A glutamate on a helix, a few residues along from a tyrosine, is the landmark of this site on a YCII-related domain-containing protein from unclassified Gemmatimonadota. The binder is a 115-residue nanobody. All structures here are modeled, so read every effect on binding as a prediction rather than a measurement.

Target sequence, possibly one domain of the protein: MLYVVLNHYTQPLAAVDAVRAKHLEYLERYAREGVFYAWARRDPPIGGVIVALVPDRATLEAILAQDPYIRAGVARAELVEFHAANVRGALRT

Starting nanobody: QLQLVESGGGLVQAGGSMRLSCAASRNIRKYIVGWHRQAPGKQRELVAKILNRLTSYADSVKGRFTISRDNTKNTVYLQMNSLKVEDTAVYYCAAFDLPSGQKYWGQGTQVTVSS

Predicted complex (target, then binder):
Amino acid sequence: MLYVVLNHYTQPLAAVDAVRAKHLEYLERYAREGVFYAWARRDPPIGGVIVALVPDRATLEAILAQDPYIRAGVARAELVEFHAANVRGALRT
Amino acid sequence: QLQLVESGGGLVQAGGSMRLSCAASRNIRKYIVGWHRQAPGKQRELVAKILNRLTSYADSVKGRFTISRDNTKNTVYLQMNSLKVEDTAVYYCAAFDLPSGQKYWGQGTQVTVSS
Repeated sequence: MLYVVLNHYTQPLAAVDAVRAKHLEYLERYAREGVFYAWARRDPPIGGVIVALVPDRATLEAILAQDPYIRAGVARAELVEFHAANVRGALRT
Repeated sequence: QLQLVESGGGLVQAGGSMRLSCAASRNIRKYIVGWHRQAPGKQRELVAKILNRLTSYADSVKGRFTISRDNTKNTVYLQMNSLKVEDTAVYYCAAFDLPSGQKYWGQGTQVTVSS
């Protein structure tokens, strides 16, 4: 299952940025294991986006509960599921 | 804590075949399970990994090695064919718990390929 995770910042950018180093480390950990494939801060910087490949929604929710942004209460996640009908490169299932 | 026990290593002639097993102490459905190897004096490298039906291989082993799993036995296998002397290493089973982000390692099993 492919997901786009839309993070919505719920605190001022300065508070989000105080957690950013831990957030990036978390993203890299899951990227090394082939779970997260792309991420970026949105423009304007009201949130972020993560592209994820997981078995199911419940697993993704548990993974996101470990996100330092979520744990620190500086962002909330919105999950957009799509099936992999037109996938290229490393995201092909 | 998840426990991983590797077995099936040993001595084999170049061109031969060997199957490694990684027995897990519990259900492995929500884990990425993989085989890594480390030759003396070298860095540990990923060889193959599996999540459900999704598999991935290092370029050096594609077409020769096959990773598979049996969920009823909580076991992951590495079938190694057309073995080369450069495949000689300690092979480690590793499991990455998707929900918690924790990684668990077995103790390793020696594979020695003689010419």

Numbering runs sequentially along each chain, not by an antibody scheme, and swaps are always in the binder. At the start, that glutamate, target Glu33, is surrounded by binder Ile32 from CDR1 and Phe96 and Lys103 from CDR3. CDR3 also hydrogen-bonds to target Tyr30, while CDR2 rests on target Leu53 and Pro55. Each mutant is made from and compared with the working design, the best so far.

The first mutant combines L51T, N52E and L98Y. Binder Leu51 lies against target Pro55, which Asn52 only grazes. Binder Leu98 sits among target Pro55, Thr59 and Ile63, its backbone hydrogen-bonded to target Tyr30. Per the model, binding moves downward, and no reliable pose emerges. Tyrosine may be too bulky for the leucine's place, but the three swaps cannot be separated.

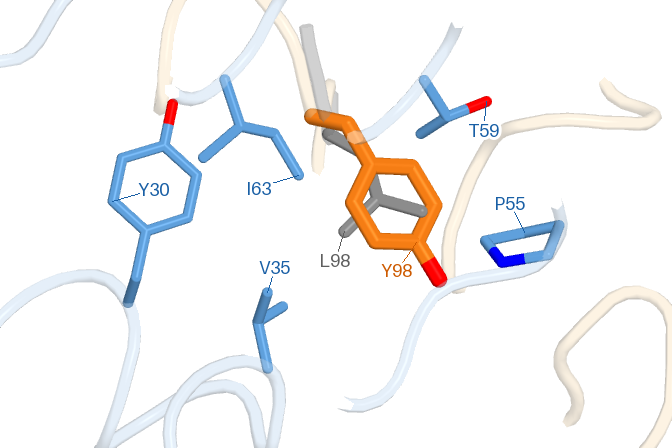
L98Y, with the old side chain gray, the new one orange, and target Tyr30, Val35, Pro55, Thr59 and Ile63 blue. Throughout, dashed lines are the polar contacts of just the one model drawn; the discussion ignores those that don't recur across predictions.

K103R replaces the CDR3 lysine that forms a salt bridge with target Glu33. Relative to the working design, it probably binds worse. The model cannot place it with confidence. Since the charge is kept, arginine's larger head may be an awkward fit in this particular background.

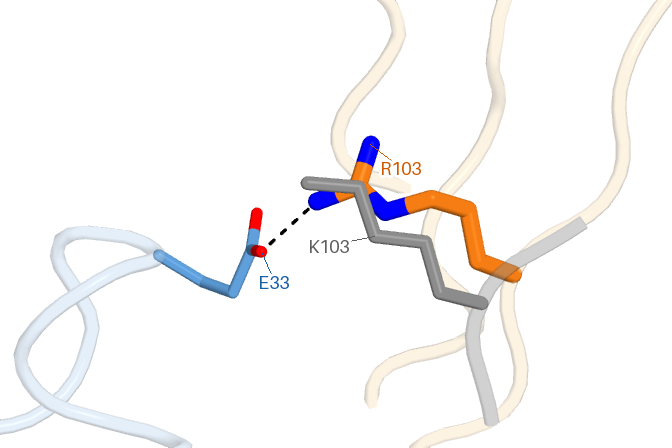
K103R beside target Glu33.

N52D, D97E and S100D change the fringe of the interface, where binder Asn52 brushes target Pro55, and binder Asp97 and Ser100 brush target Tyr30. The predicted bond with the target is weaker than in the working design. The pose is uncertain; added negative charge near an acidic residue such as target Glu33 is one possible cause.

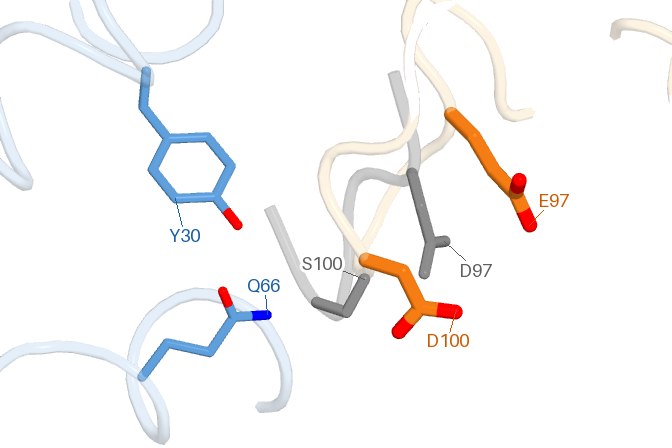
S100D and D97E with target Tyr30 and Gln66.

N52E alone alters the CDR2 asparagine that just reaches target Pro55. Modeled binding moves upward. Binder Glu52 now lies against the proline, probably because its extra methylene supplies the reach. The swap is carried forward, and it suggests that the first mutant's loss involves L51T or L98Y.

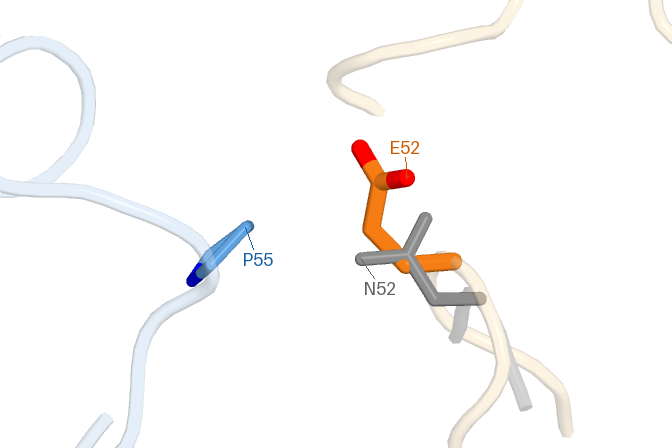
N52E beside target Pro55.

E52D shortens that glutamate on target Pro55 while keeping its charge. This mutant probably binds about the same. Binder Asp52 has no lasting contact with the target, so the proline contact cannot fully explain the previous gain, and the negative charge may contribute. The working design keeps Glu52.

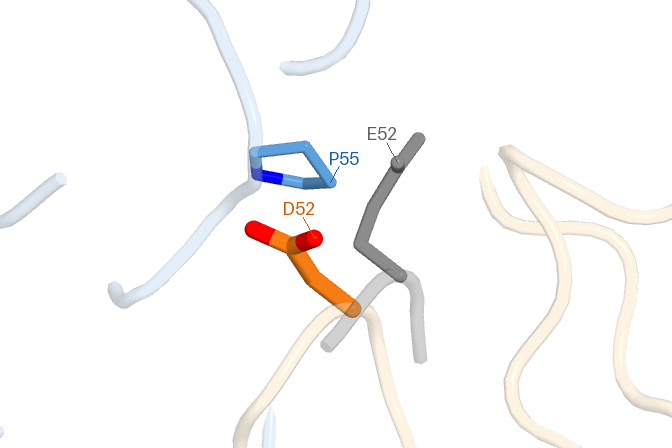
E52D beside target Pro55.

F96V, P99Y and K103H all fall in CDR3, where Phe96 leans on target Tyr30 and Glu33, Pro99 meets target Ala62, and Lys103 pairs with target Glu33. The computed bond is far weaker, with no dependable pose. Losing both an aromatic ring and a firm positive charge around the glutamate could account for it, as could the bulky new tyrosine.

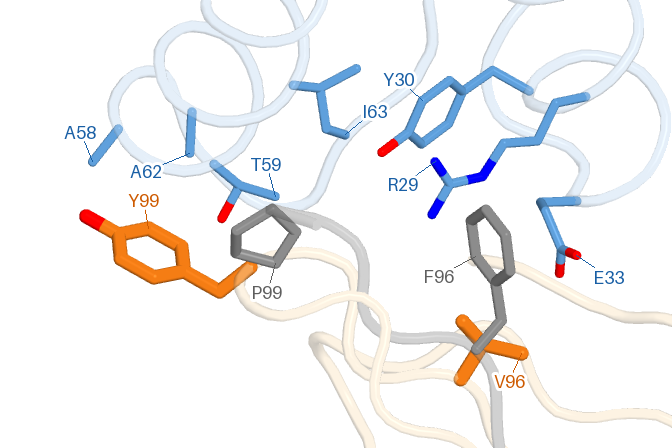
P99Y and F96V with target residues including Tyr30, Glu33 and Ala62.

K49N replaces a CDR2 lysine that hydrogen-bonds to the backbone of target Glu33. Per the model, binding drops sharply, and the nanobody's position becomes unclear. Asparagine can also donate a hydrogen bond, but it is uncharged and probably too short to span this gap.

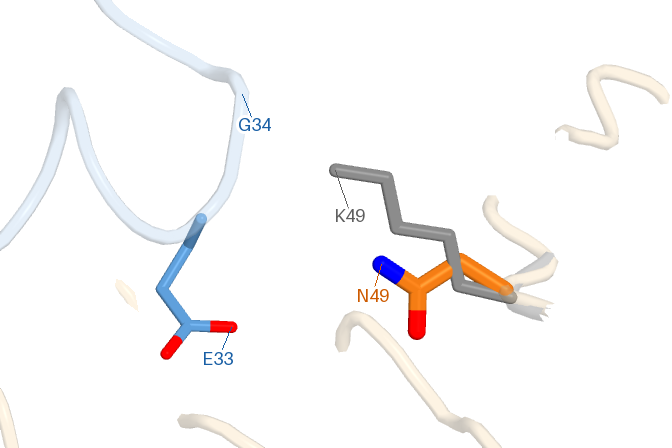
K49N, laid onto the working design's pose, with target Glu33 and Gly34.

I32F puts a ring in place of the CDR1 isoleucine resting on target Glu33. The mutant probably binds far worse than the working design. No convincing pose results, and a likely reading is that there is too little room for phenylalanine this close to the target.

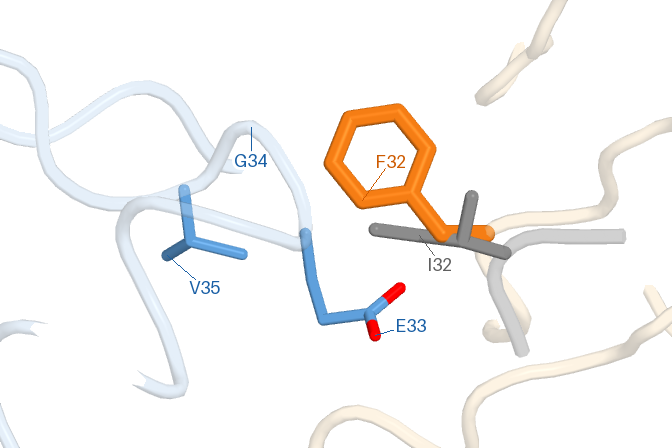
I32F with target Glu33, Gly34 and Val35.

I32T exchanges the same isoleucine on target Glu33 for a smaller, polar residue. The predicted bond is stronger. Binder Thr32 still touches the glutamate and adds a hydrogen bond to its backbone, which plausibly satisfies a polar group that isoleucine can only cover. Other contacts shift too: binder Lys49 gains a hydrogen bond to the backbone of target Arg32, and binder Leu51 moves from target Pro55 to Val35. Binder Pro99 leaves target Ala62, and binder Gly101 loses its backbone hydrogen bond to target Tyr30. I32T joins the working design.

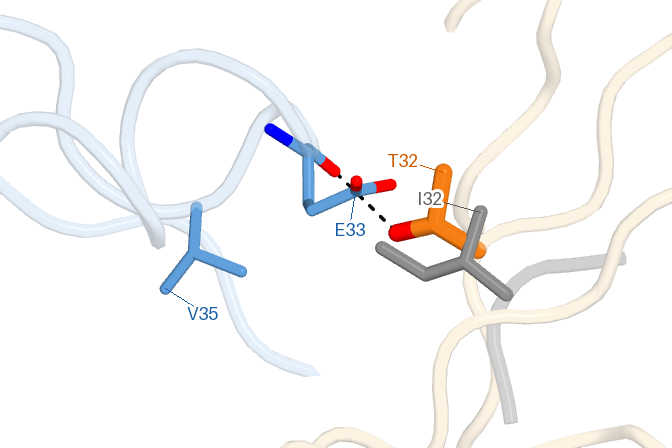
I32T with target Glu33 and Val35.

K30N changes a CDR1 lysine that only skims target Pro55, Asp56 and Thr59. Modeled binding moves neither up nor down to any clear extent. Binder Asn30 hydrogen-bonds to target Thr59, but a bond at the rim may do little more than replace one to water. The swap is not kept.

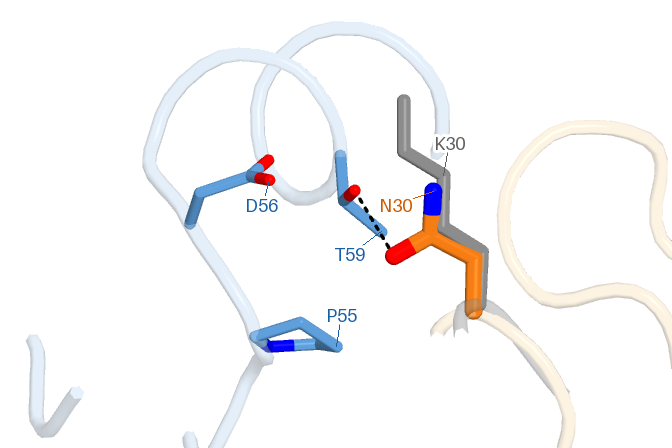
K30N with target Pro55, Asp56 and Thr59.

R29K, L54F and G101N span the three CDRs. Binder Leu54 rests on target Leu53, while binder Arg29 grazes target Pro55 and binder Gly101 grazes target Arg29 and Tyr30. This mutant probably binds far worse. Yet the new lysine, phenylalanine and asparagine settle against target Pro55, Leu53 and Arg29, respectively, so the contacts do not explain the loss.

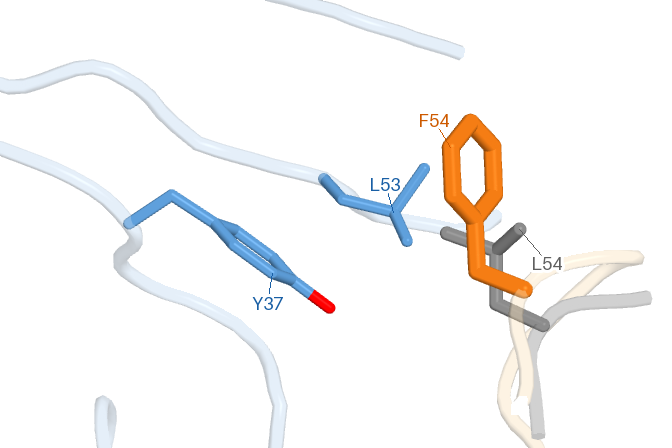
L54F with target Tyr37 and Leu53.

T32L, F96K and S100T replace the threonine bonded to target Glu33, the ring on target Tyr30 and Glu33, and a serine in faint contact with that tyrosine. The bond with the target is expected to be far weaker, and the pose is unresolved. Leucine lacks the hydroxyl and lysine lacks the flat aromatic face, so either could be responsible.

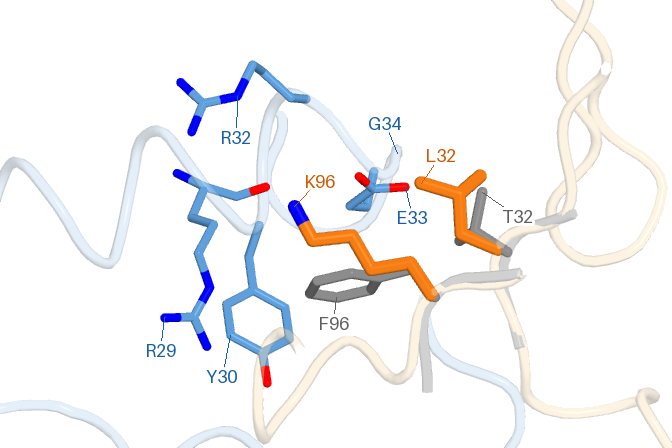
F96K and T32L, laid onto the working design's pose, with target residues including Tyr30 and Glu33.

R29K, L98F and K103R come together. Binder Arg29 lightly touches target Pro55, and binder Lys103 pairs with target Glu33. Binder Leu98, still bonded to target Tyr30, nestles among target Val35, Pro55, Thr59 and Ile63. Computed binding falls steeply, leaving no trustworthy pose. An aromatic ring may again overfill the leucine's patch, though that swap is not isolated.

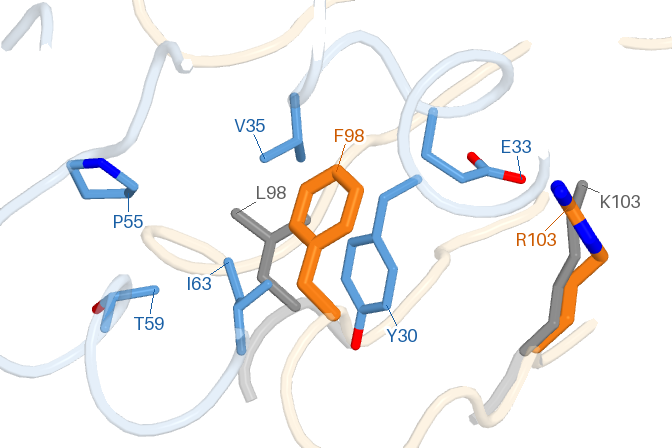
L98F and K103R, laid onto the working design's pose, with target residues including Glu33, Val35 and Pro55.

L98Q, S100Y and G101D alter the leucine on that same patch and two CDR3 neighbors that hardly reach the helix carrying target Tyr30. The mutant probably binds far worse, and the model finds no settled placement. Polar glutamine may suit the largely nonpolar patch poorly, and replacing glycine may restrict the loop.

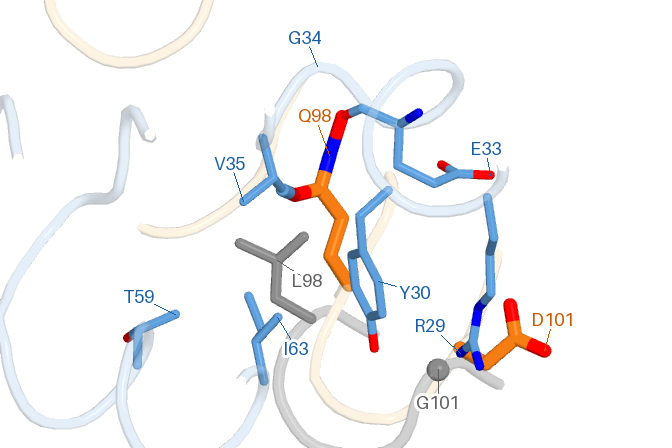
L98Q and G101D with target residues including Arg29, Tyr30, Val35 and Ile63.

L54R puts a long, charged side chain where a CDR2 leucine touches target Leu53. The predicted bond is stronger. Binder Arg54 retains that contact and hydrogen-bonds to target Tyr37 and the backbones of target Gly34 and Leu53. Its stem apparently stands in for leucine while its tip reaches several acceptors. Elsewhere, binder Lys30 gains a salt bridge with target Asp56, and binder Leu51 leaves target Val35. L54R is carried forward.

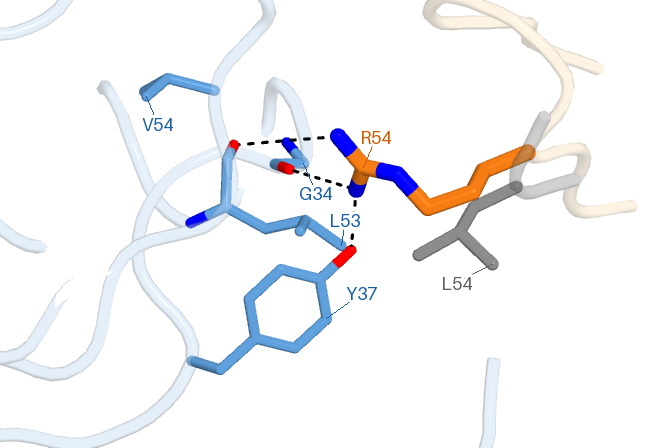
L54R with target Gly34, Tyr37, Leu53 and Val54.

I28L, K30L and K103R change a CDR1 isoleucine with no stable target contact and the lysines paired with target Asp56 and Glu33, respectively. Per the model, binding moves upward. Binder Leu28 stays off the target, Leu30 trades the salt bridge for contact with target Pro55, and Arg103 keeps the bridge to target Glu33. Covering the proline may help, but no single swap can take the credit. All three are kept, including K103R, which is unfavorable alone in the starting design; its effect may depend on context or be outweighed here.

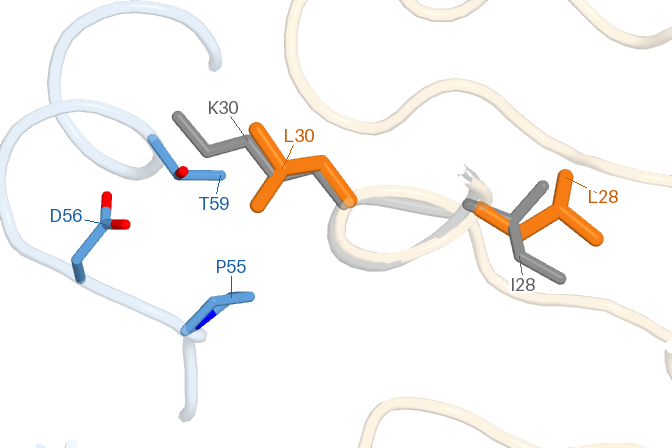
K30L and I28L with target Pro55, Asp56 and Thr59.

F96N replaces the CDR3 ring lying across target Arg29, Tyr30 and Glu33. It probably binds far worse than the working design. Binder Asn96 touches only the glutamate, binder Leu98 loses target Thr59, and binder Gly101 loses its backbone hydrogen bonds to target Arg29 and Tyr30. The ring seems both to cover the helix and to hold the rest of CDR3 in place.

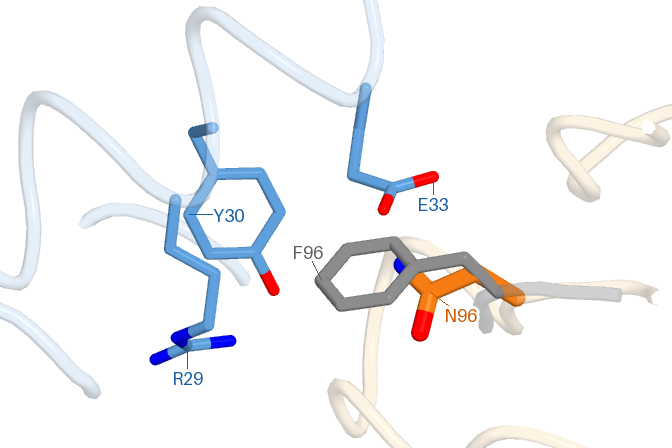
F96N with target Arg29, Tyr30 and Glu33.

The best design overall carries I28L, K30L, I32T, N52E, L54R and K103R. It is predicted to bind far better than the start, with moderate confidence in the modeled interface.

Final nanobody: QLQLVESGGGLVQAGGSMRLSCAASRNLRLYTVGWHRQAPGKQRELVAKILERRTSYADSVKGRFTISRDNTKNTVYLQMNSLKVEDTAVYYCAAFDLPSGQRYWGQGTQVTVSS

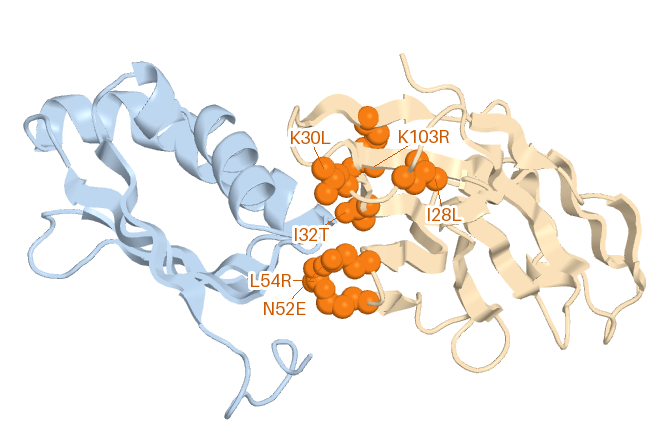
The whole final complex, with the target pale blue, the binder pale orange and the side chains that differ from the start as orange spheres.

The predictions favor a binder that surrounds target Glu33 and offers hydrogen bonds to the nearby backbone. That means a small hydroxyl side chain at binder position 32, a long donor such as lysine at 49, arginine at 54, and a positive charge at 103. In CDR3, they favor phenylalanine at 96 across the helix and leucine at 98 on the patch around target Val35 and Pro55, though the evidence for 98 comes only from combined swaps. At the rim, either acidic residue suits binder position 52, and position 30 accepts varied chemistry. They disfavor bulk at binder position 32, a shortened side chain at 49, loss of the ring at 96, and probably aromatic or polar replacements at 98.